Student: An aspartate on one target strand stands out, meeting the nanobody through both backbone and side chain. The target is stationary phase growth adaptation protein from Gammaproteobacteria.

Target sequence: MIYWNDFVCDGITYPLKHLHPEIWEFTQAAKGDKPEKVYKIRIIYSLHCFTVKGGTKLPYSDNRETRSFCFTRYEDSKMLPEIIKTLEAGYVYHTGRQNFLRIDQGTAKEYEVFFTVTRTQGVDLQIYIQSAYLRTRGHTPKAGKIRFAIIAYNTLIGKKISPPRR

Starting nanobody, numbered sequentially rather than by an antibody scheme: QVQLVESGGGLVQPGGSLRLSCAASGFTISTNLMGWYRQAPGKQRELVARFLSGHPPDYADSVKGRFTISGDNAKNTVYLQMNSLKPEDTAVYYCNAIARPSEDSPKLRMYWGQGTQVTVSS

Tutor: That aspartate is target D104, beside the binder's CDR3. Nearby, CDR2 lies against the helix bearing target E82. All structures and binding effects here are predicted, not measured.

Student: What do binder mutations D58E in CDR2 and L108V in CDR3 do?

Tutor: The candidate is computed to be unfavorable. Position 58 leaves the like charge of target E82, while V108 keeps the backbone hydrogen bonds to target R102 and D104. But the binder shifts, pulling its L52 and H55 off target K85, which may outweigh that relief.

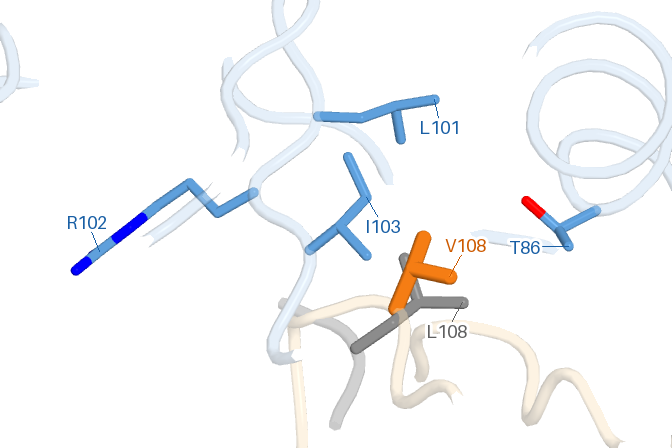
L108V near target L101, R102 and I103, with the old side chain gray, the new orange and target residues blue. Dashes in these pictures mark polar contacts in a single prediction; only those that persist from model to model count as bonds in the text.

Student: And E103I with L108N, both in CDR3?

Tutor: They are computed to be strongly unfavorable, with no reliable binding mode. Binder E103 only grazes target Y91, whereas L108 rests on target I103. Polar asparagine plausibly suits that hydrophobic spot poorly.

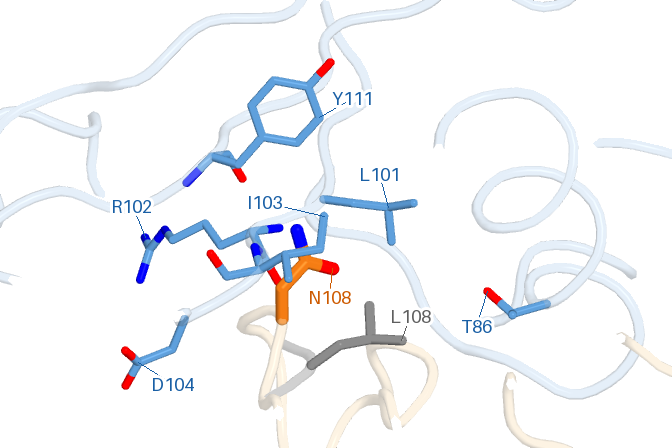
L108N overlaid on the parent pose, near target L101 and I103.

Student: What about L108F with R109S?

Tutor: This pair is computed to be neutral, so the parent sequence stays. F108 reaches beyond target I103 to I83 and T86, but S109 gives up the salt bridge to target D104, and binder R100 leaves G90 and Y91. Gains and losses may cancel.

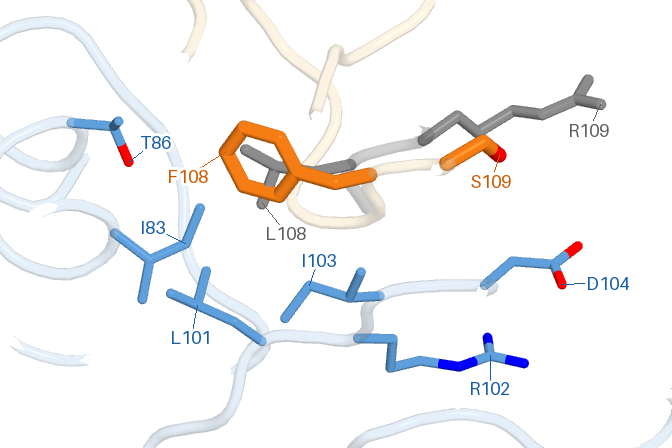
L108F and R109S near target I83, T86, I103 and D104.

Student: R100L and M110N, also in CDR3?

Tutor: The computed effect is very unfavorable, and the placement becomes uncertain. Binder R100 hydrogen-bonds to the backbone of target Y91, which a leucine side chain cannot do, and M110 lies against target Q105. Either mutation could be responsible.

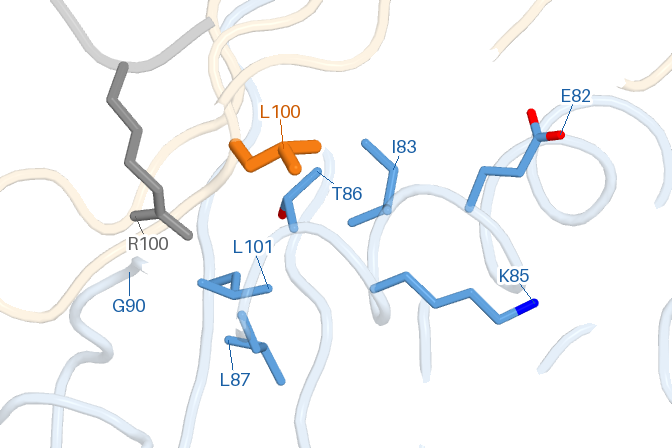
R100L overlaid on the parent pose, near target T86 and G90.

Student: How does P106F with M110Q fare?

Tutor: It is computed to be unfavorable. Binder P106 nestles against target Y91, V92, Y93 and K145, while phenylalanine retains only Y91 and K145. Q110 loses target Q105, and the binder's own D104 loses its salt bridge to K145. Compact, rigid proline may hold this loop in shape.

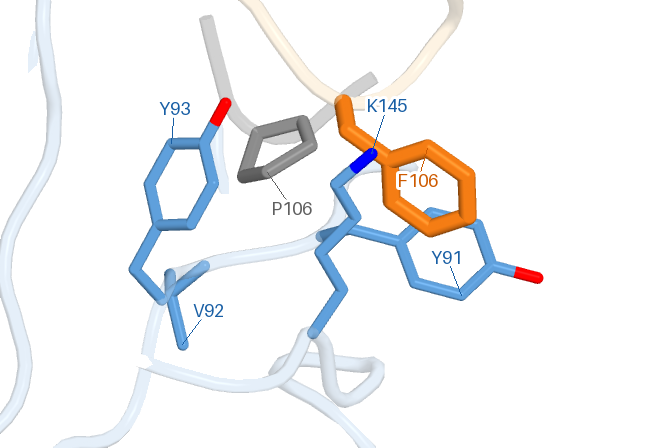
P106F beside target Y91, V92, Y93 and K145.

Student: And E103H with L108I?

Tutor: That candidate is computed to be markedly unfavorable. H103 makes no lasting contact, and I108 keeps the backbone bonds while touching target L101 and I103. Binder R50 loses its salt bridge to target E82, but the local contacts hardly explain so large a drop.

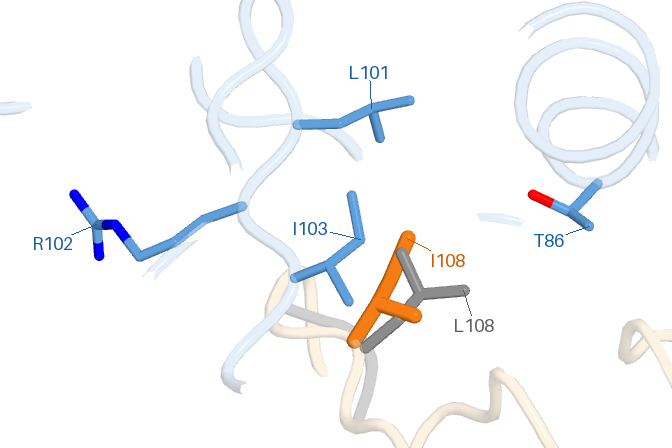
L108I near target L101, R102 and I103.

Student: What happens with P106Y and L108M?

Tutor: Together they are computed to be unfavorable. Like phenylalanine, Y106 misses target V92 and Y93, suggesting a poor fit for aromatic rings. M108 keeps its backbone bond to target D104 but not R102, and the salt bridge from binder R50 to E82 breaks.

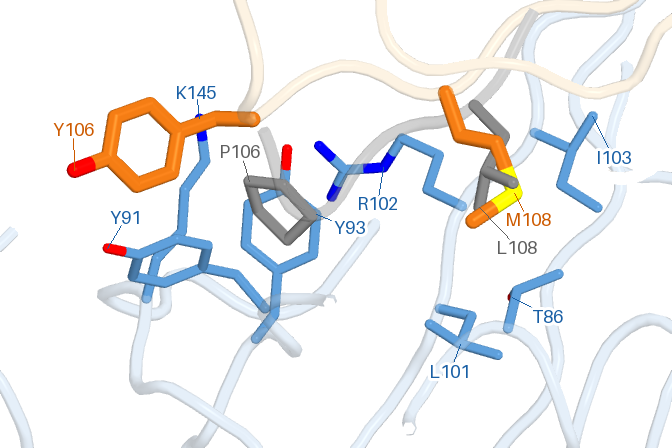
P106Y and L108M near target Y91, Y93, R102 and I103.

Student: D58G with R100L?

Tutor: The pair is computed to be unfavorable. Glycine removes the like charge near target E82, while L100 trades the Y91 hydrogen bond for contact with target T86. The binder shifts, and its L52 and H55 leave K85. Both mutations at 58 accompany such a shift, though neither comes alone.

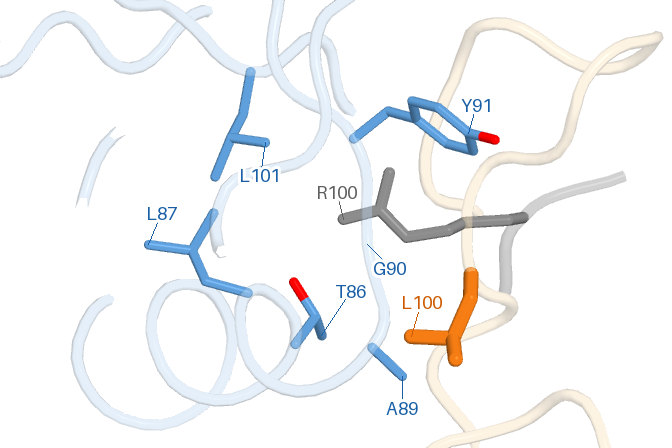
R100L near target T86, G90 and Y91.

Student: What of R50W in CDR2, with R109A?

Tutor: This is computed to be highly unfavorable, leaving no dependable pose. Binder R50 pairs with target E82 and hydrogen-bonds to the K78 backbone, while R109 pairs with target D104. Removing both positive charges probably leaves those acidic residues without good partners.

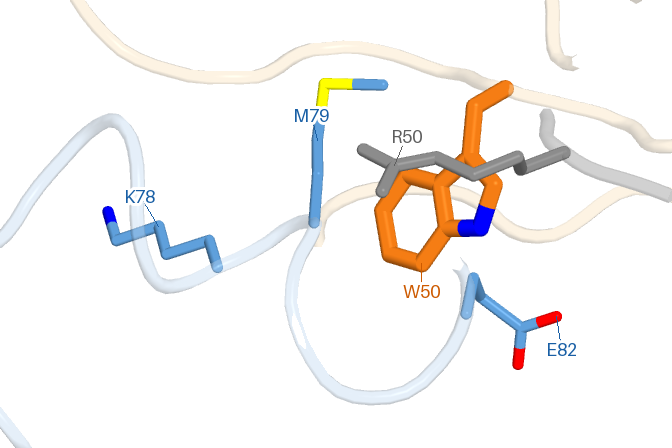
R50W overlaid on the parent pose, near target K78, M79 and E82.

Student: And H55Y in CDR2, with M110R?

Tutor: They are computed to be favorable, and this candidate becomes the parent sequence. Binder H55 touches target K85 and hydrogen-bonds to E88. The longer tyrosine stays on K85 and reaches target W24, both packing and hydrogen-bonding there. R110 keeps the backbone bond to target D104 and adds a hydrogen bond to Q105. Either mutation may supply the gain.

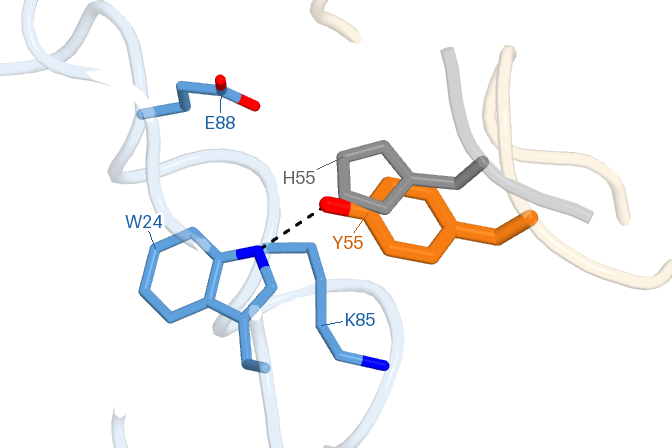
H55Y beside target W24, K85 and E88.

Student: From there, L52Y in CDR2 with R110N?

Tutor: The outcome is computed to be sharply unfavorable. Binder L52 sits on target E82, K85 and T86, and R110 engages D104 and Q105. The candidate docks differently, with Y52 on target I157 and N110 on V38. Tyrosine may crowd the helix, or asparagine may be too short.

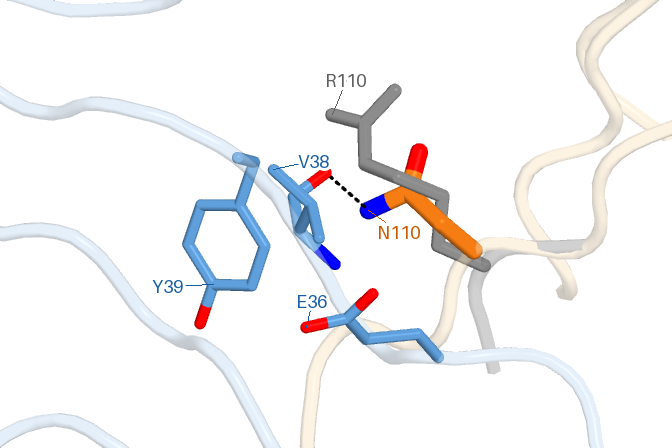
R110N near target E36, V38 and Y39, with the parent binder overlaid on the new pose.

Student: How about E103P with K107R in CDR3?

Tutor: This candidate is computed to be favorable and takes over as the parent sequence. Arginine keeps lysine's salt bridge to target E110, adds one to target D104 and rests on Y93, despite the nearby positive R102. Its broad guanidinium group seems suited to spanning those acids. P103, like glutamate, only brushes target A89 and Y91, though it might help by stiffening the loop.

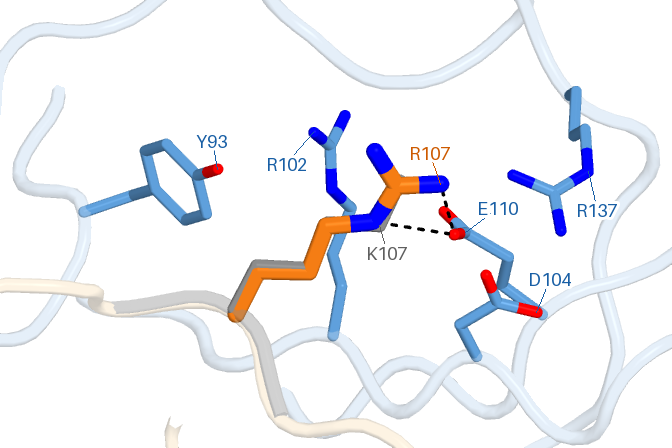
K107R among target Y93, R102, D104 and E110.

Student: L33A in CDR1, with P103M?

Tutor: The computed result is strongly unfavorable, with no trustworthy placement. Binder L33 covers target E82 and I83, which alanine is probably too small to do. Position 103 has little contact to lose, but methionine could loosen the loop.

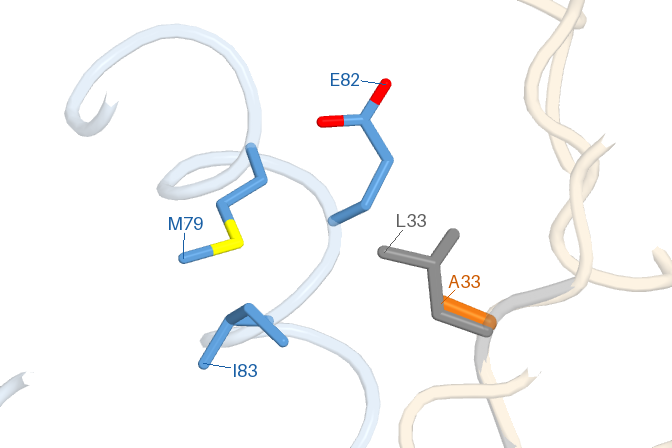
L33A overlaid on the parent pose, near target M79, E82 and I83.

Student: And L33Y with R109S?

Tutor: These are computed to be very unfavorable, and no clear pose emerges. Serine cannot keep the salt bridge to target D104, yet it appears in the earlier neutral candidate. That points tentatively to tyrosine being too bulky against target E82 and I83.

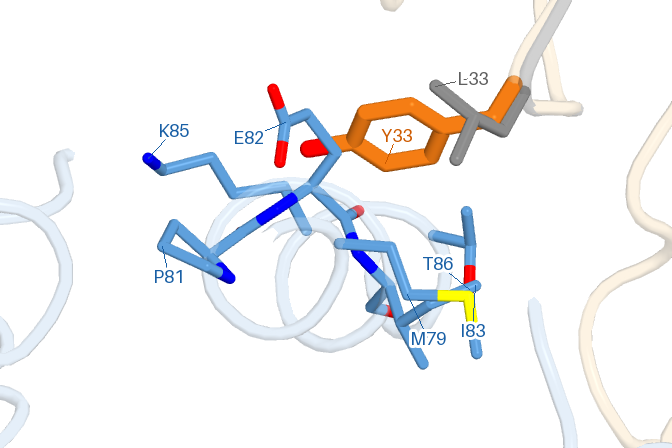
L33Y overlaid on the parent pose, near target E82, I83 and T86.

Student: What do Y55Q and L108Q do?

Tutor: They are computed to be heavily unfavorable. In the parent sequence, Y55 engages target W24, K85 and E88, while L108 covers L101 and I103. The candidate binds in another pose, with Q55 skimming target E75, D76 and M79, and Q108 hydrogen-bonding to the F69 and F71 backbone. Glutamines probably cannot replace the lost aromatic and hydrophobic packing.

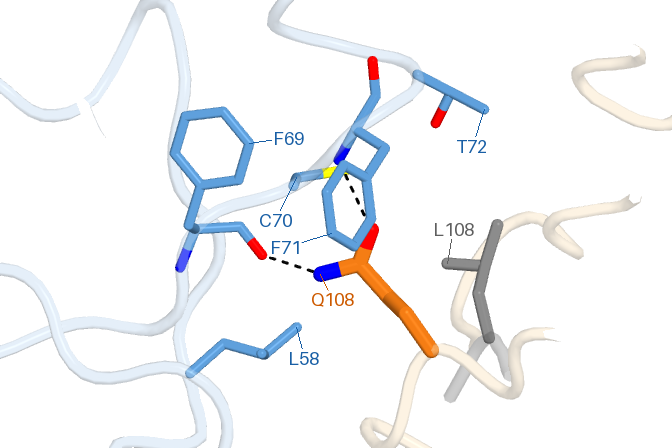
L108Q near target F69, C70 and F71, with the parent binder overlaid on the new pose.

Student: Which design comes out best overall?

Tutor: The one carrying H55Y, E103P, K107R and M110R. It is computed to be far more favorable than the start, with a confidently predicted interface.

Final sequence: QVQLVESGGGLVQPGGSLRLSCAASGFTISTNLMGWYRQAPGKQRELVARFLSGYPPDYADSVKGRFTISGDNAKNTVYLQMNSLKPEDTAVYYCNAIARPSPDSPRLRRYWGQGTQVTVSS

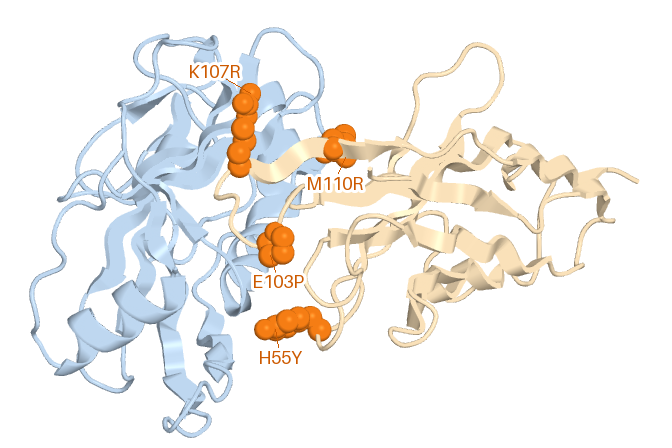
The final complex, with the target pale blue, the binder pale orange and side chains that differ from the start as orange spheres.

Student: So what does this target want from a binder?

Tutor: Along the target helix, the predictions favor leucines at binder positions 33 and 52, arginine at 50 for E82, and tyrosine at 55 reaching W24. Along the strands, they favor arginine at 100 and proline at 106 by Y91, aspartate at 104 for K145, and arginines at 107, 109 and 110 around target D104, E110 and Q105. Position 108 needs backbone pairing and a hydrophobic side chain, preferably leucine or perhaps phenylalanine.

They disfavor polar residues at 108, aromatics at 106, much smaller or larger side chains at 33, and losing the salt bridge to E82. Since the mutations come in pairs, each single-position preference remains an inference.